Predicted effects of side-chain replacements in a nanobody against a YhcH/YjgK/YiaL family protein

The target is a YhcH/YjgK/YiaL family protein from Colibacter massiliensis.

Target sequence: MYIGDLKQWEREEDNLPDYIKPWLQKLASARLDALPPDRYDLGNGNYLNIDEAVTLPAIRRQTECHRLYADVQILLEGEEIIGWQPLCDLGEMTKDNGAKDAYFYNPPVEKDRKIVMRRKRTFVVFFPSDGHRCLCAPTGGSGAVRKAVLKVKLPAGE

The binder is a nanobody (VHH) of 118 residues. Both chains are numbered sequentially, without an antibody numbering scheme.

Starting sequence: QVQLVESGGGLVQPGGSLRLSCVASGFTLSSHSMNWFRQAPGKEREFVAGVSRSGGKTYYADSVKGRFTVSRDDAKNTVYLQMNSLKPEDTGVYYCKRAPNSNNEELWGQGTQVTVSS

Modelled complex:
């Protein structure tokens, strides 16, 4: 897992794998707020989702991981907390959606490391070893969010 | 059955107006962001306008900004595209799209023809 600041993307990219680096400049320079909610094909299996969703209390959110993609997640509007746990701590898989490269778990919420997403500032990279409980509501309760989720296809042998 | 059906296209003179409708069936429109695209002969589909699931945000291609208005009526499960000051360049097949989300794949309507000609 990597947590960075889009306003410092030039400094952040040196800390990231070569297959992630090209995307940081694109995300930092993109007018993500101007994109209609949709899926945007970026070539070579990579794609960007602009999603509108509603947060829920963390106890009602599942933890997921991916095997073929890394996630780069950015909050655009609203408030979101993402809970993180390493894959080895997730316990038994509760749902296998391998057709969409998504594997779901229900680990104890109290063991989450919480990531408070700063709008248009925080970017988080989730690798296959990173379990992430997305769309968790802050203390103020559930609310609407708009977020960008870039799916970066992992290179062969990764 | 999940589908989108566009209507309201036709032949109109330059400077005229049309109102397109897109009726959703088999799902609740209020949970989805909805987009309009168009395709001229020999060209790729292009984005025209979109409206967020809440209706609080609208999006327009630069070529239609100020002339077209997208709206939604969730009680009627319908999205609208009001097209004013039409130009020959607006000629094409207009498609309604349900944007994909984590639970649902994208969905396209069959399209409705708009022809702007003298």
């Amino acid at each position: 897992m990597y947590i960075g600041d889009l306003k410092q993307w030039e400094r952040e990219e040196d800390n990231l794998p070569d297959y992630i680096k090209p995307w940081l400049q694109k995300l930092a320079s993109a007018r993500l707020d101007a994109l209609p909610p949709d899926r945007y094909d970026l070539g070579n299996g990579n794609y960007l989702n602009i999603d509108e969703a509603v947060t829920l209390p963390a106890i009602r959110r599942q933890t997921e991981c991916h095997r073929l993609y890394a996630d780069v997640q950015i909050l655009l509007e609203g408030e979101e907390i993402i809970g993180w746990q390493p894959l080895c701590d997730l316990g038994e898989m509760t749902k296998d959606n391998g057709a969409k490269d998504a594997y779901f778990y229900n680990p104890p919420v109290e063991k989450d490391r919480k990531i408070v997403m700063r709008r248009k500032r925080t970017f988080v990279v989730f690798f296959p070893s990173d379990g992430h409980r997305c769309l968790c509501a802050p203390t103020g309760g559930s609310g609407a969010v708009r977020k960008a989720v870039l799916k970066v296809k992992l290179p062969a042998g990764e | 059955q999940v589908q989108l059906v566009e209507s309201g296209g036709g032949l109109v003179q330059p400077g005229g107006s049309l109102r397109l409708s897109c009726v959703a069936s088999g799902f609740t429109l209020s949970s989805h962001s909805m987009n309009w695209f168009r395709q001229a002969p020999g060209k790729e589909r292009e984005f025209v306008a979109g409206v967020s699931r809440s209706g609080g945000k609208t999006y327009y291609a630069d070529s239609v900004k100020g002339r077209f208005t997208v709206s939604r009526d969730d009680a009627k499960n319908t999205v609208y595209l009001q097209m004013n000051s039409l130009k020959p360049e607006d000629t094409g097949v207009y498609y309604c799209k349900r944007a994909p989300n984590s639970n649902n794949e994208e969905l396209w309507g069959q399209g409705t023809q708009v022809t702007v000609s003298s």

The target site includes a stretch from Asp33 to Arg39, with a nonpolar run of Ala34, Leu35, Pro36 and Pro37 followed by acidic Asp38. Nearby lie a strand from Asp51 to Val54, Ala144, and the charged residues Glu77, Lys100 and Arg146. All structures and binding outcomes described here are computed, and none is measured.

In the starting model, binder Tyr59 covers the nonpolar run, and framework Phe47 rests on target Pro36. Binder Ser33 and Arg53 meet target Glu52, Lys57 pairs with target Glu77, and Asn35, Lys97, Ala99 and Pro100 gather around target Asp38. Each candidate is made from and compared with the reference, the best design up to that point.

Candidate 1. Asn35Arg + Tyr59Gln ranks far lower in predicted binding, and the reference stays. In the reference, binder Asn35 in CDR1 hydrogen-bonds to target Asp38 and the Pro37 backbone, while Tyr59 in CDR2 lies across Ala34 to Pro37. The candidate has no reliable modelled pose. Arginine may be too long for its place, and glutamine lacks a ring to cover nonpolar surface, but their effects cannot be separated.

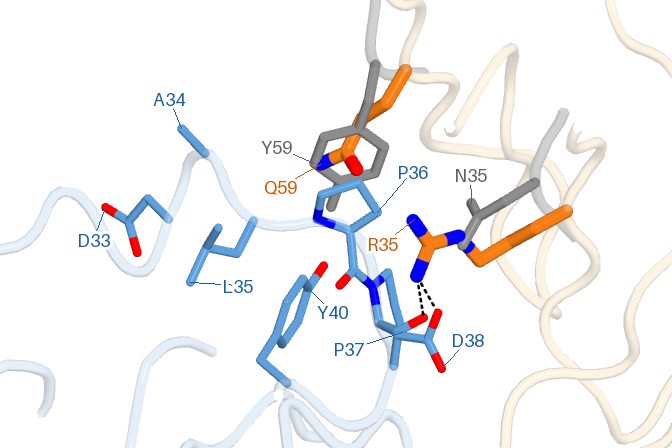
Asn35Arg + Tyr59Gln beside target Asp33 to Asp38 and Tyr40, with old side chains in gray, new ones in orange and target residues in blue. The close-ups each come from a single predicted structure, whose polar contacts are dashed; only those that persist from model to model count as bonds in the text.

Candidate 2. With Lys97Tyr, predicted binding is much weaker, and the replacement is dropped. Binder Lys97 in CDR3 lies against target Asp38 and forms a salt bridge with it. With tyrosine, the nanobody cannot be placed with confidence. A bulky, neutral ring is probably a poor substitute for a flexible, positive partner to the carboxylate.

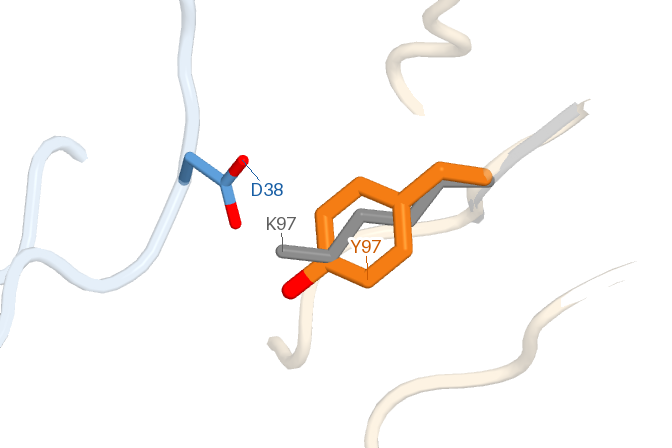
Lys97Tyr near target Asp38, with the variant overlaid on the reference pose.

Candidate 3. Ser33Val comes out far behind in the prediction, so serine remains. Binder Ser33 in CDR1 touches target Pro37 and hydrogen-bonds to Glu52. Valine contacts both without that bond, and binder Pro100 loses its contact with target Asp38. One plausible reading is that a branched side chain crowds this spot and disturbs the neighbouring fit.

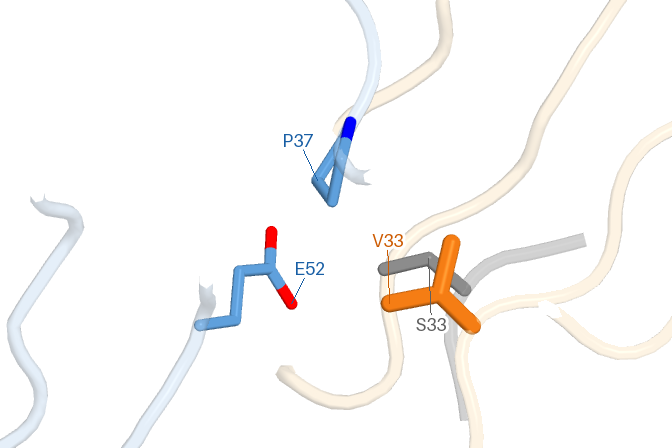
Ser33Val with target Pro37 and Glu52.

Candidate 4. Lys57Leu is predicted to bind much more weakly and is not kept. Binder Lys57 in CDR2 forms a salt bridge with target Glu77, although it also sits near the positive Arg146. Leucine only grazes Arg146. Elsewhere, binder Glu105 gains contact with target Lys100, and binder Ala99 leaves target Asp38. A nonpolar side chain seems ill suited to these charged surroundings.

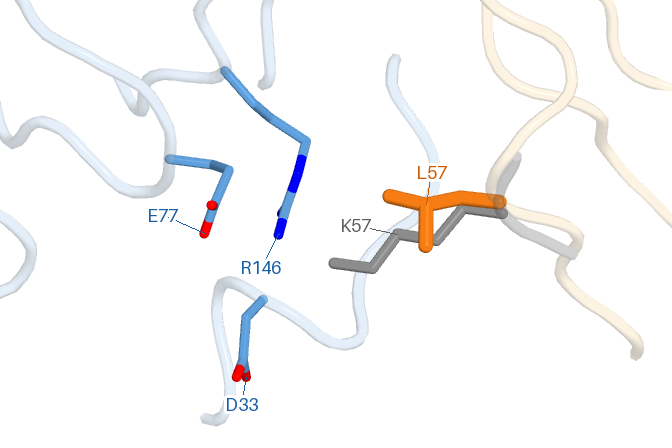
Lys57Leu with target Asp33, Glu77 and Arg146.

Candidate 5. Pro100Ile ranks lower in the prediction, leaving the reference unchanged. Binder Pro100 in CDR3 rests against target Asp38 and Arg39. Isoleucine keeps the Arg39 contact and hydrogen-bonds to Asp38 through its backbone. Binder Ser102 also gains a hydrogen bond to target Asp51, and binder Glu106 is no longer near the like-charged Asp38. These changes look helpful and do not explain the decline.

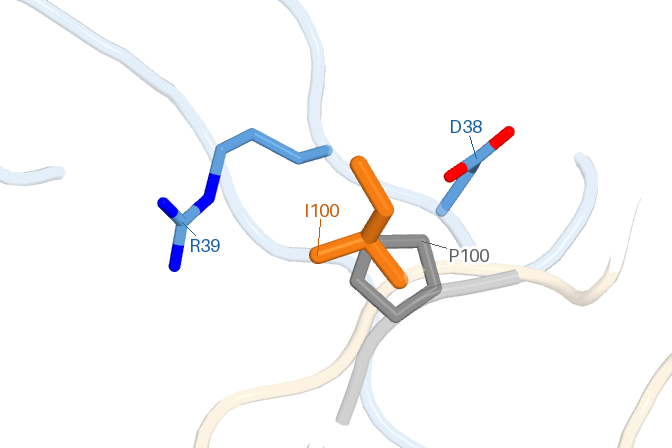
Pro100Ile with target Asp38 and Arg39.

Candidate 6. Pro100Leu leaves predicted binding about the same, and proline is retained. Like isoleucine, leucine touches target Arg39 and bonds to Asp38 through its backbone, and binder Glu106 is again clear of Asp38. It also makes a backbone-to-backbone hydrogen bond with Arg39. Leucine branches farther from the main chain than isoleucine, which may make it easier for the loop to accommodate.

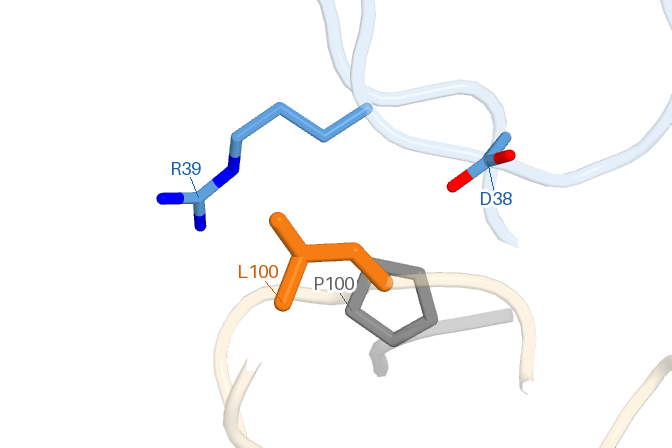
Pro100Leu with target Asp38 and Arg39.

Candidate 7. Ser52Ala + Tyr59Phe comes out roughly level in the prediction and is not carried forward. Binder Ser52 in CDR2 only brushes target Glu52, and alanine is similarly marginal, near Pro37 and Glu52. Phenylalanine covers the same nonpolar run as tyrosine, suggesting that the ring matters more than its hydroxyl. Binder Lys57 loses its salt bridge to target Glu77 at no evident net cost, so loss of that bridge may not fully explain candidate 4.

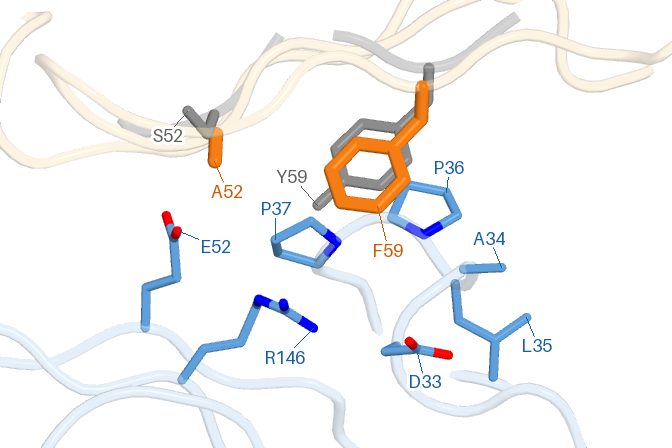
Ser52Ala + Tyr59Phe with target Asp33 to Pro37, Glu52 and Arg146.

Candidate 8. Ala99Pro is predicted to bind more tightly and becomes the reference. Binder Ala99 in CDR3 touches only target Asp38, whereas proline also reaches Pro37. The ring adds nonpolar contact and may stiffen the loop in a useful shape. The gain comes even though binder Ser33 loses its hydrogen bond to target Glu52, Arg53 its packing against Glu52, and Pro100 its contact with target Asp38.

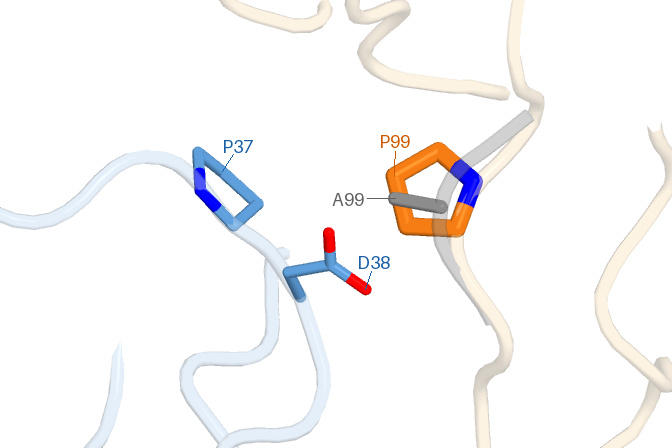
Ala99Pro with target Pro37 and Asp38.

Candidate 9. For Tyr59Pro, predicted binding is far weaker, and tyrosine stays. In the current reference, binder Tyr59 spans target Ala34 to Pro37 and also hydrogen-bonds to Arg146. The proline variant yields no dependable pose. Proline cannot cover the same surface and may distort the binder's backbone, so this result need not reflect lost packing alone.

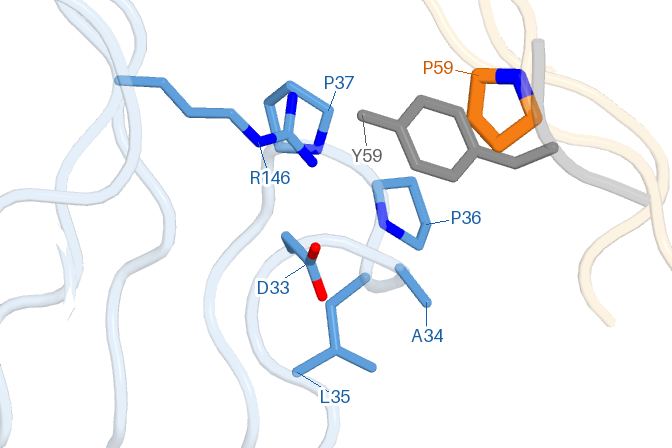
Tyr59Pro with target Asp33 to Pro37 and Arg146.

Candidate 10. Tyr59Trp + Lys97Asp falls far behind in the prediction and is set aside. The reference has binder Tyr59 on the nonpolar run and Lys97 paired with target Asp38, while the candidate's placement is uncertain. Aspartate would be expected to repel Asp38, and tryptophan may be too large. Because Lys97Asp could account for the result by itself, the suitability of tryptophan remains open.

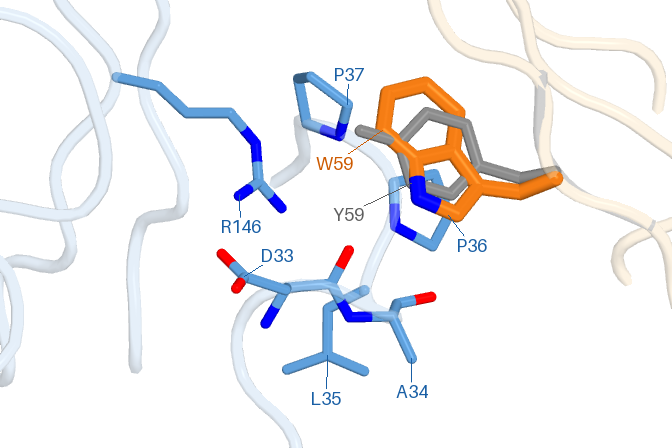
Tyr59Trp near target Asp33 to Pro37 and Arg146, with the variant overlaid on the reference pose.

Candidate 11. Ser33Ala + Arg53Ile ranks higher in predicted binding, and both replacements join Pro99 in the new reference. Where serine touches only target Pro37, alanine contacts Glu52 as well. In CDR2, isoleucine preserves the hydrogen bond from the binder backbone to target Glu52 and adds packing against Glu52, Ala53 and Ala144. Binder Asn101 now lies against target Asp51 and hydrogen-bonds to the Glu52 backbone, while Ser102 bonds to Asp51. The target's alanines plausibly suit a nonpolar partner better than arginine, but neither replacement is tested alone.

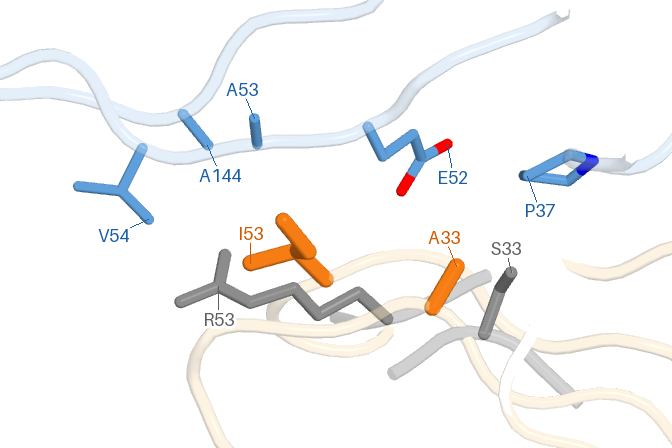
Ser33Ala + Arg53Ile with target Pro37, Glu52, Ala53, Val54 and Ala144.

Candidate 12. Glu105Pro makes little difference to predicted binding, and the reference stands. Binder Glu105 in CDR3 contacts target Lys100 and forms a salt bridge with it, whereas proline scarcely reaches that residue. The pair apparently contributes little, perhaps because water competes for both charges.

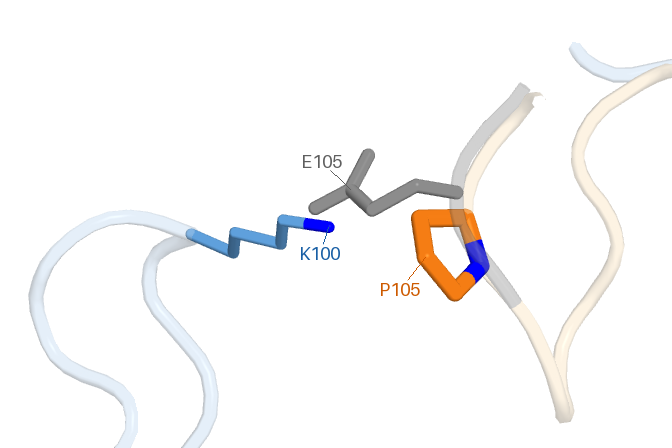
Glu105Pro with target Lys100.

Candidate 13. Ser52Asp + Lys57Asn gives weaker predicted binding and is not adopted. Aspartate replaces serine's faint contact with a negative charge near target Glu52 and Glu77. Binder Lys57 has a salt bridge to Glu77 and a hydrogen bond to the target Asp33 backbone, and lies near Arg146; asparagine makes only a hydrogen bond to Glu77. Added repulsion and reduced attraction could each contribute.

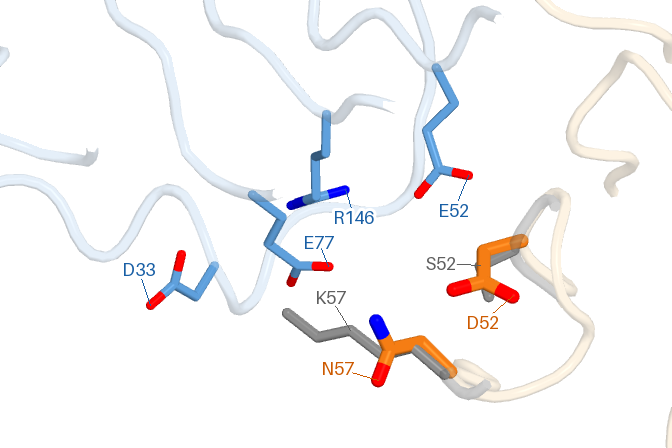
Ser52Asp + Lys57Asn with target Asp33, Glu52, Glu77 and Arg146.

Candidate 14. Tyr59Val + Pro99Arg is predicted to bind far more weakly, so the reference holds. No trustworthy pose shows what replaces the contacts of binder Tyr59 with the nonpolar run and Arg146, or of Pro99 with target Pro37 and Asp38. Valine is probably too small to cover the run, and arginine may be too bulky despite the nearby acid. Either could be responsible.

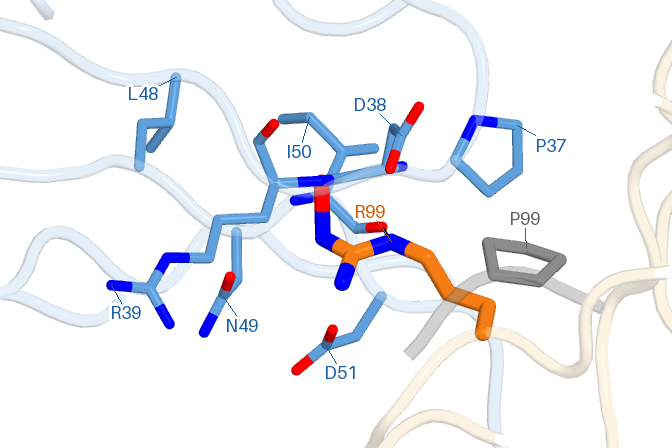
Pro99Arg with target Pro37 to Arg39 and Leu48 to Asp51.

Candidate 15. Ala33Ile + Pro99Ser ranks far lower in the prediction, and neither replacement is kept. In the reference, binder Ala33 and Pro99 both meet target Pro37, with alanine also touching Glu52 and proline Asp38. The candidate's binding mode is unresolved. Isoleucine may crowd position 33, as inferred for valine, while serine gives up proline's ring and rigidity; their shares are unknown.

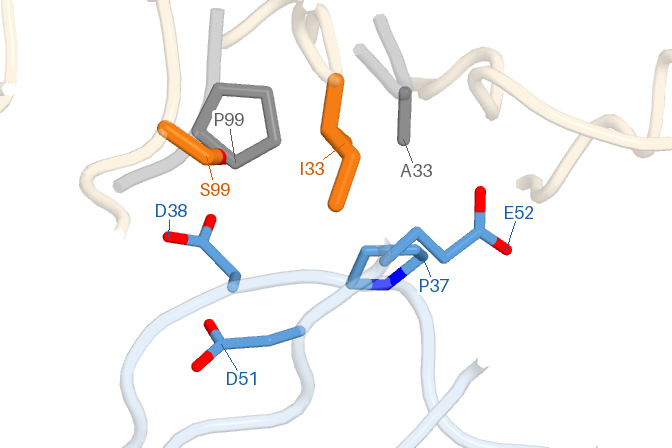
Ala33Ile + Pro99Ser with target Pro37, Asp38, Asp51 and Glu52.

The best design overall is candidate 11, which carries Ser33Ala + Arg53Ile + Ala99Pro. It ranks far above the start in predicted binding, and its interface is modelled with confidence.

Final sequence: QVQLVESGGGLVQPGGSLRLSCVASGFTLSSHAMNWFRQAPGKEREFVAGVSISGGKTYYADSVKGRFTVSRDDAKNTVYLQMNSLKPEDTGVYYCKRPPNSNNEELWGQGTQVTVSS

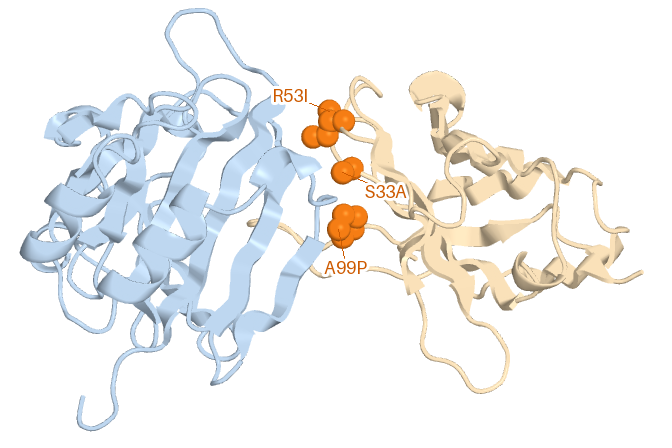
The whole final complex, with the target in pale blue, the binder in pale orange and side chains that differ from the start as orange spheres.

The predictions favor a binder that covers the target's Ala34 to Pro37 run and supplies a positive partner for Asp38. On the binder, this means tyrosine at position 59, with phenylalanine apparently tolerated, lysine at 97 and proline at 99. Small alanine at 33 and nonpolar isoleucine at 53 are favored as a pair along the target's Glu52 strand, and lysine is the preferred residue tested at 57, near target Glu77. Binder Asn35, Phe47, Asn101 and Ser102 also contribute modelled contacts, though none is tested alone. Leucine at binder position 100 and proline at 105 are roughly neutral.

The predictions disfavor valine at binder position 33, leucine at 57, proline at 59, tyrosine at 97 and isoleucine at 100. Evidence from paired replacements, which is less certain, also argues against isoleucine at 33, other nonaromatic residues at 59, and acidic side chains at 52 or 97, where they would face the target's own acids.